A tyrosine on one helix of the target lies against three side chains of the starting binder: a leucine, a phenylalanine and an aspartate. Around it are further aromatic residues, leucines and lysines. The target is a HEAT repeat domain-containing protein from the Asgard group, possibly just one domain of it, and the binder is a 94-residue helical miniprotein. Every structure and every shift in binding described here is computed, and none has been measured.

Target: MNNCKEFDELIVRPSSGDKTRKQAMRELIKNGCISSLYHHALTFSRIDWIRNYALLALVKIANLTTMSSDVAVTIRDDEIVFSDNVDIKKIKDKAAKYLFLFVLTPKKPSKFKKIALMGLLAGEYWEYCEELLKDQEVENWVKHTIMKHKKNKNKWI

Starting binder: SKKEVEMRKHKLNQQLQDIHHILLDVFDGKKKASKEEIKELADRVLKIKKEKKEIAEKDGTEFEDYTQDVRPLIIEVMKPIDKEAAKELKKELN

That tyrosine is the target's Y98, which the binder meets with helix 1, while helix 3 lies along the target's L101 to K108. Each mutant is built on the best design so far, called the reference, and compared with it. All replacements are in the binder.

We begin with L73→F/E76→V on helix 3, where L73 rests on the target's L101 and E76 lies against its F100, L101 and L104. Compared with the starting design, the pair is predicted to reduce affinity sharply. No reliable bound arrangement emerges, so there are no new contacts to read. A bulky ring may not fit, or valine may be too short, but the two effects cannot be separated.

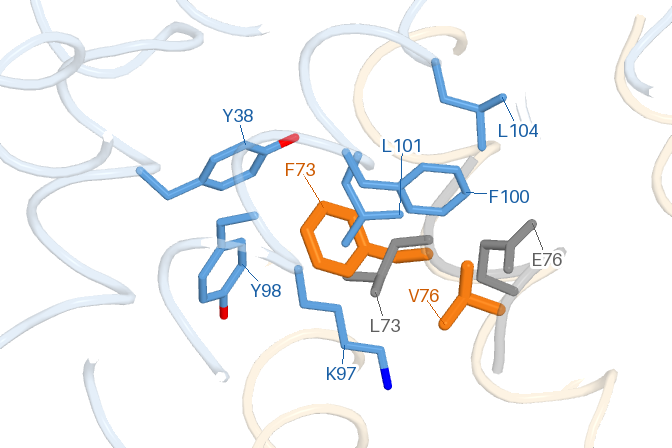
L73→F/E76→V near the target's F100, L101 and L104, with old side chains in gray, new ones in orange and target residues in blue. In every panel, a dashed line is a polar contact in that particular model; only those that persist from model to model count as bonds in the text.

In D69→E/K90→M, the original aspartate hydrogen-bonds to the target's T43 and forms a salt bridge with its K108. The binder's K90, on helix 4, pairs with the target's D135 and touches E137. With these replacements, the modelled complex seems much more loosely bound. E69 keeps the salt bridge but trades T43 for the target's L42 and F44 backbone, while M90 retains only E137. The lost charge pair and the longer acid could each contribute.

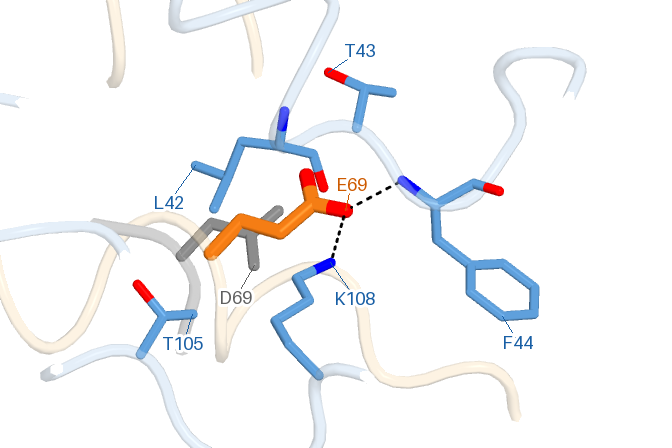
D69→E beside the target's L42, T43, F44 and K108.

L24→A/D69→T changes the same aspartate along with a helix 1 leucine that sits against the target's Y38 and Y98. This makes for a far worse predicted binder. The binder shifts position, A24 only grazes the target's S35 and Y98, and T69 touches L42 without bonding to T43 or K108. Both helices give up contacts, which probably explains the size of the drop.

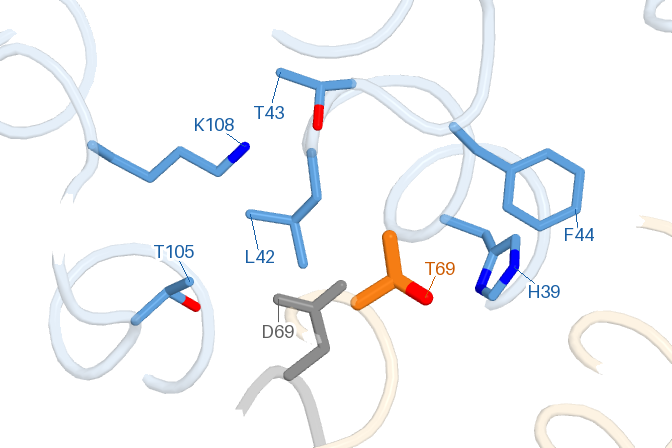
D69→T beside the target's L42, T43 and K108.

D69→Q/P72→K combines another change to that aspartate with replacement of a proline resting on the target's L104 and T105. What the pair does in the prediction is cut binding steeply, and the model finds no convincing way to dock it. A long, charged lysine may suit the proline's snug site poorly, though the glutamine could also be responsible.

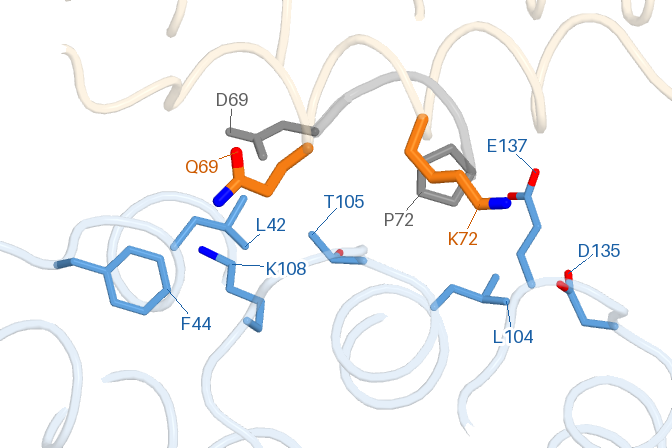
D69→Q/P72→K near the target's L42, L104, T105 and K108.

R71→K alters a helix 3 arginine that forms a salt bridge with the target's E137. Compared with the reference, it is predicted to reduce affinity. Lysine makes the same bridge, so the contacts alone do not explain the loss. Arginine's longer reach and its ability to offer a carboxylate two hydrogen bonds may matter.

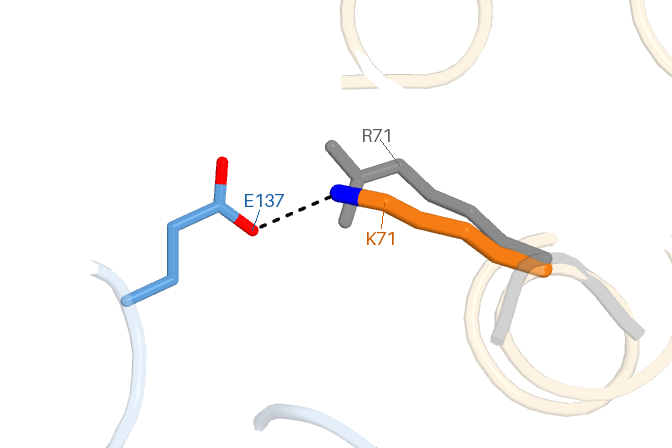
R71→K opposite the target's E137.

Q17→T/R71→L replaces that arginine together with a helix 1 glutamine lying against the target's F44. Here the computed complex seems more loosely bound. T17 only brushes the target's H39, and L71 finds no lasting partner, although the binder's L93 now reaches the target's P106. The result fits a preference for arginine at 71, but losing F44 may count too.

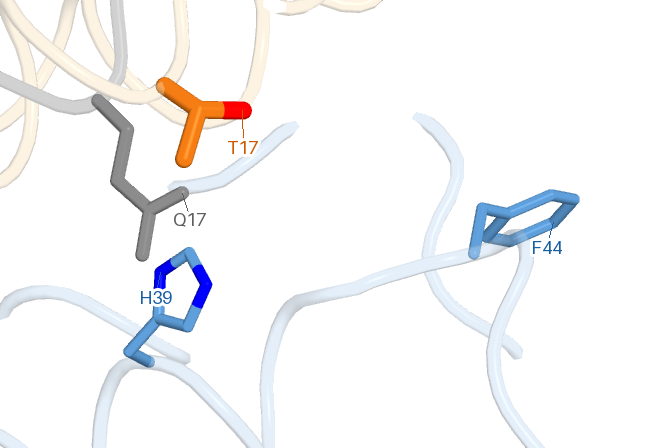
Q17→T near the target's H39 and F44.

K30→R lies in the loop after helix 1, where the lysine sits close to another positive charge, the target's K94. The replacement makes for a better predicted binder and becomes the reference. Arginine still faces that like charge, so the local contact offers no explanation. Helix 1 may simply seat better, since the binder's L16, Q17 and H20 gain contacts with the target's F44, H39 and Y38, respectively.

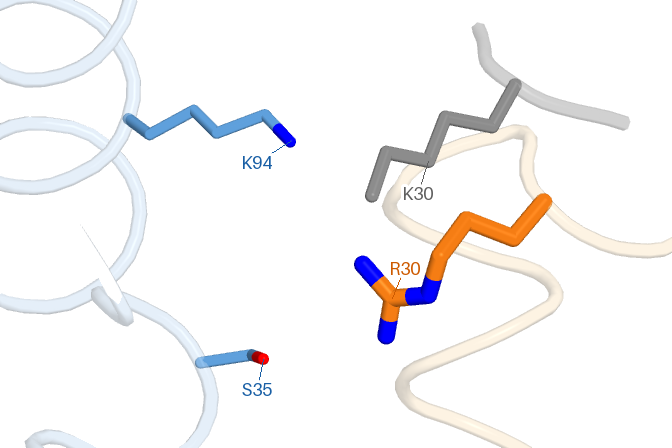
K30→R near the target's S35 and K94.

H21→N/R30→E changes the new arginine, still beside the target's K94, and a helix 1 histidine that leans on the target's H39. The computed effect is to boost binding, and both replacements are carried forward. N21 hydrogen-bonds to H39, while E30 forms salt bridges with the target's K90 and K94. Some contacts with F44 are lost, as is the bond from the binder's H20 to H39. Turning repulsion into attraction is a plausible source of the gain, but the asparagine may share the credit.

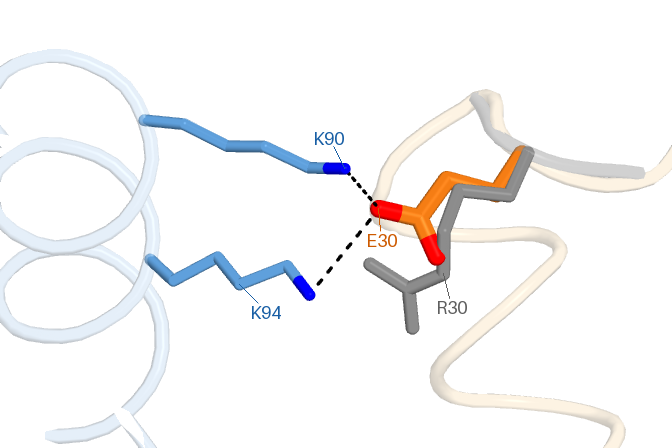
R30→E with the target's K90 and K94, the old binder overlaid on the new pose.

L24→E returns to the leucine against the target's Y38 and Y98. Relative to the updated reference, it is predicted to reduce affinity greatly. Glutamate still touches both rings and adds hydrogen bonds to the target's S35 and H39, while the binder's E30 loses its bridge to K94. Extra hydrogen bonds need not help: they probably fail to repay the cost of stripping water from a charge. Together with the alanine mutant, this suggests a need for nonpolar bulk.

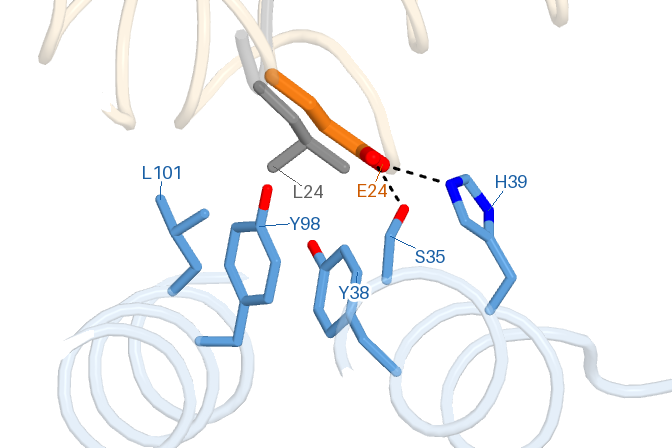
L24→E among the target's S35, Y38, H39 and Y98.

Y66→V/D69→N changes two helix 3 residues. In the current reference, Y66 touches the target's F44 and hydrogen-bonds to S45, while D69 touches L42 and pairs with K108. With this mutant, the modelled complex seems more tightly bound, and it becomes the reference. V66 has no stable contact, and N69 keeps L42 while hydrogen-bonding to K108. The binder's Q17 regains the target's F44, and its E64 forms a salt bridge with R46. Removing the large ring may let this region settle, though neither replacement is tested alone.

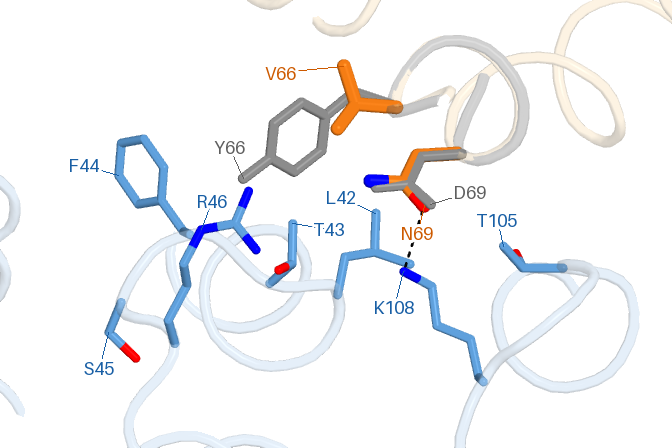
Y66→V/D69→N beside the target's L42 to R46 and K108.

E30→M/L73→H replaces the glutamate bridging the target's K90 and K94 and the leucine resting on its L101. This makes for a much worse predicted binder. M30 scarcely reaches K90. H73 keeps L101 and adds a hydrogen bond to the target's Y38, but the binder's E64 loses its bridge to R46. The missing salt bridges and a polar ring in a greasy spot are both plausible costs.

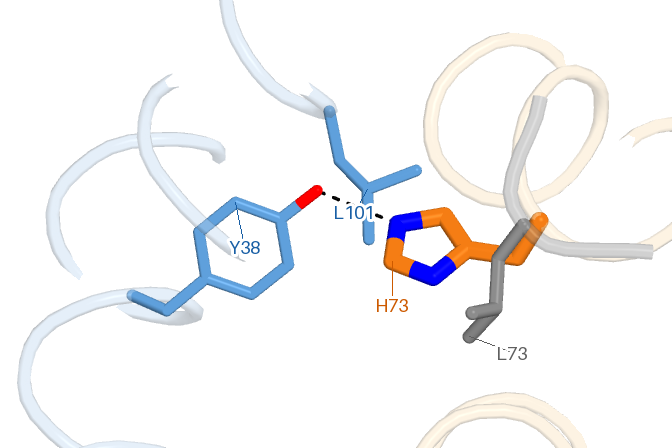
L73→H beside the target's Y38 and L101.

L73→M/E76→K takes the same leucine and the glutamate now lying against the target's F100 and L104. In the prediction, the pair weakens binding a great deal. M73 still touches L101, and K76 keeps F100 and pairs with the target's E131 but leaves L104. The binder's F27 and E64 also lose their bonds to the target's K97 and R46. A new salt bridge apparently cannot offset a disturbed fit, whichever replacement causes it.

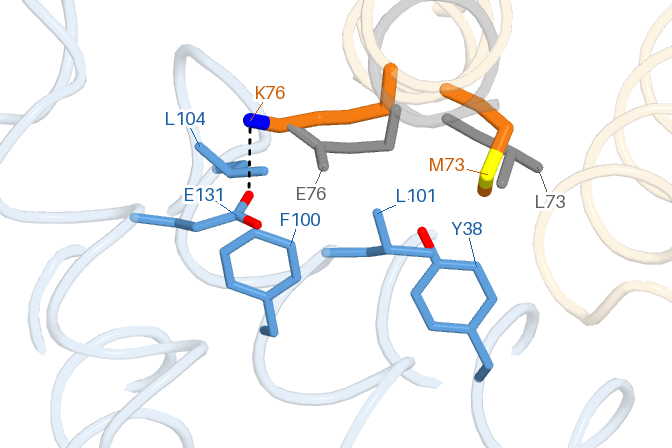
L73→M/E76→K near the target's F100, L101, L104 and E131.

R71→K/K79→Q changes two basic residues on helix 3, paired respectively with the target's E137 and E131. Compared with the reference, it is predicted to lower affinity. K71 keeps its bridge, while Q79 has no persistent partner. Since R71→K alone was unfavorable earlier, this mutant cannot tell us how much the K79 bridge is worth.

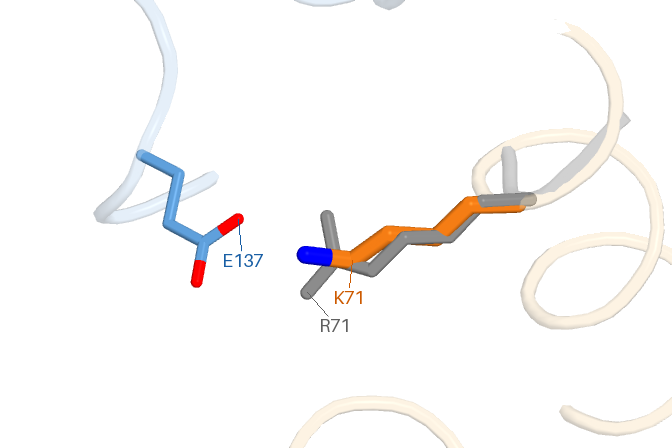
R71→K facing the target's E137.

D28→E lengthens a helix 1 acid that lies against the target's K94 and Y98 and hydrogen-bonds to the tyrosine. The computed complex seems more loosely bound. Glutamate keeps those contacts, but the neighboring F27 loses its backbone hydrogen bond to the target's K97. One extra methylene may be enough to nudge the end of the helix out of place.

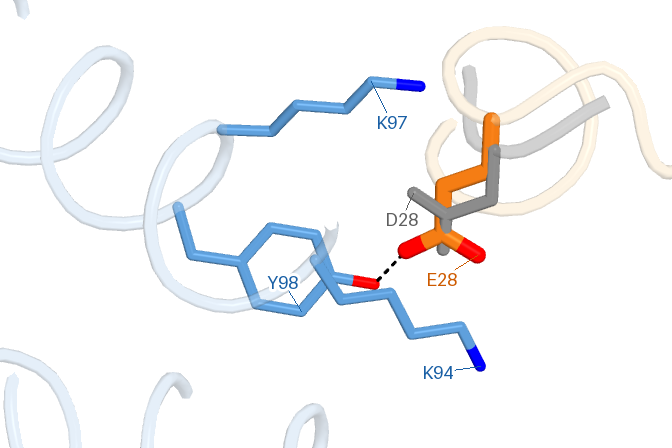
D28→E near the target's K94, K97 and Y98.

N69→P replaces the asparagine that touches the target's L42 and hydrogen-bonds to K108. It makes for a worse predicted binder. Proline rests on the target's L42 and T105 but has no polar group to offer K108, and the binder's Q17, E64 and P72 each lose a contact. The missing bond probably matters, and proline's rigid backbone may also distort the helix.

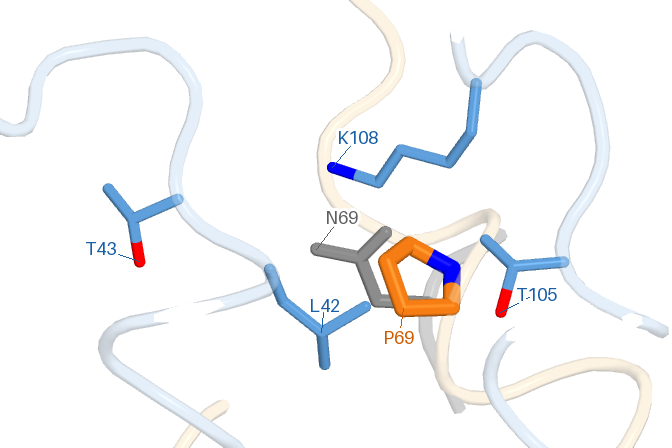
N69→P among the target's L42, T105 and K108.

N69→E puts a longer, charged side chain in place of that same asparagine, beside the target's L42 and K108. Its computed effect is to reduce binding. E69 forms a salt bridge with K108, yet the binder's Q17, E64 and Q68 lose their contacts with the target's F44, R46 and P106, respectively. Since the shorter aspartate and asparagine both serve in references, length is a likely problem.

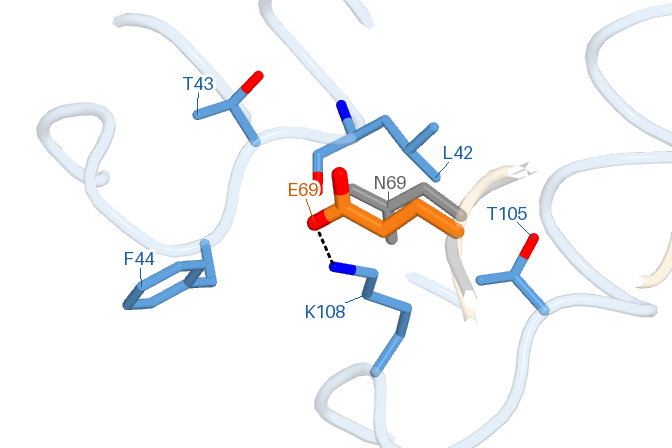
N69→E beside the target's L42, F44 and K108.

E30→L/Q68→N replaces the glutamate paired with the target's K90 and K94 and a helix 3 glutamine resting on its P106. Compared with the reference, it is predicted to reduce affinity severely. N68 still touches P106, but L30 makes no sustained contact. The binder's D28 picks up bridges to the target's K94 and K97, while Q17 and E64 lose F44 and R46. As with methionine at 30, the missing acid is a reasonable suspect, though each comes with a second replacement.

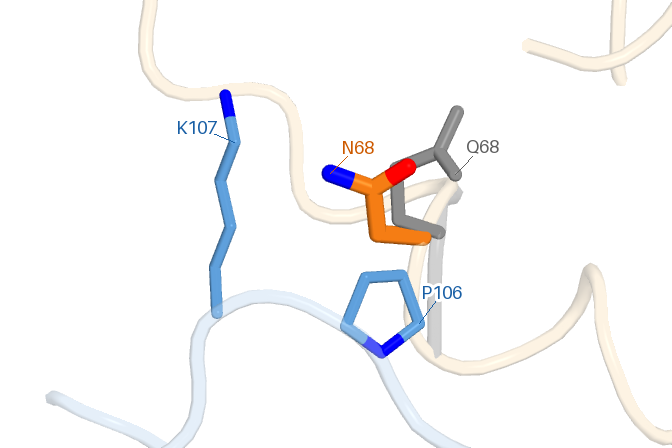
Q68→N near the target's P106 and K107.

The best design overall is the reference established by Y66→V/D69→N. It differs from the start by H21→N/K30→E/Y66→V/D69→N and is predicted to bind far better, with a confidently modelled interface.

Final binder: SKKEVEMRKHKLNQQLQDIHNILLDVFDGEKKASKEEIKELADRVLKIKKEKKEIAEKDGTEFEDVTQNVRPLIIEVMKPIDKEAAKELKKELN

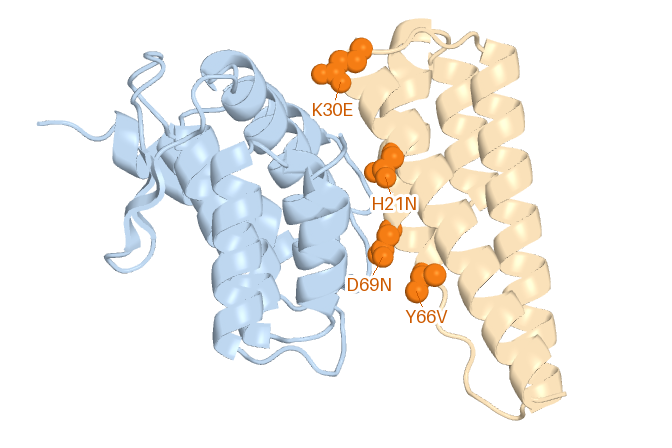
The whole final complex, with the target in pale blue, the binder in pale orange and the side chains that differ from the start as orange spheres.

For this target, the predictions favor a closely fitted, largely nonpolar center. The binder's L24 covers the target's Y38 and Y98, its F27 and L73 meet L101, and its P72 and E76 lie against L104. The evidence is clearest for keeping a nonpolar side chain at 24. Positions 72, 73 and 76 change only in double mutants, all strongly unfavorable, and F27 is never varied.

Around that center, the predictions favor polar side chains of the proper length: aspartate at 28 beside the target's Y98, glutamate at 30 facing its K90 and K94, a short asparagine at 69 for its K108, and arginine at 71 for its E137. Asparagine at 21 and valine at 66 belong to favorable pairs, without individual proof. The binder's E64, K79 and K90 complete the rim by pairing with the target's R46, E131 and D135. The models argue against putting a charge at 24, lengthening 28 or 69, placing proline at 69 and, less certainly, making 30 nonpolar. They also warn against accepting a new hydrogen bond or salt bridge at the expense of the surrounding fit.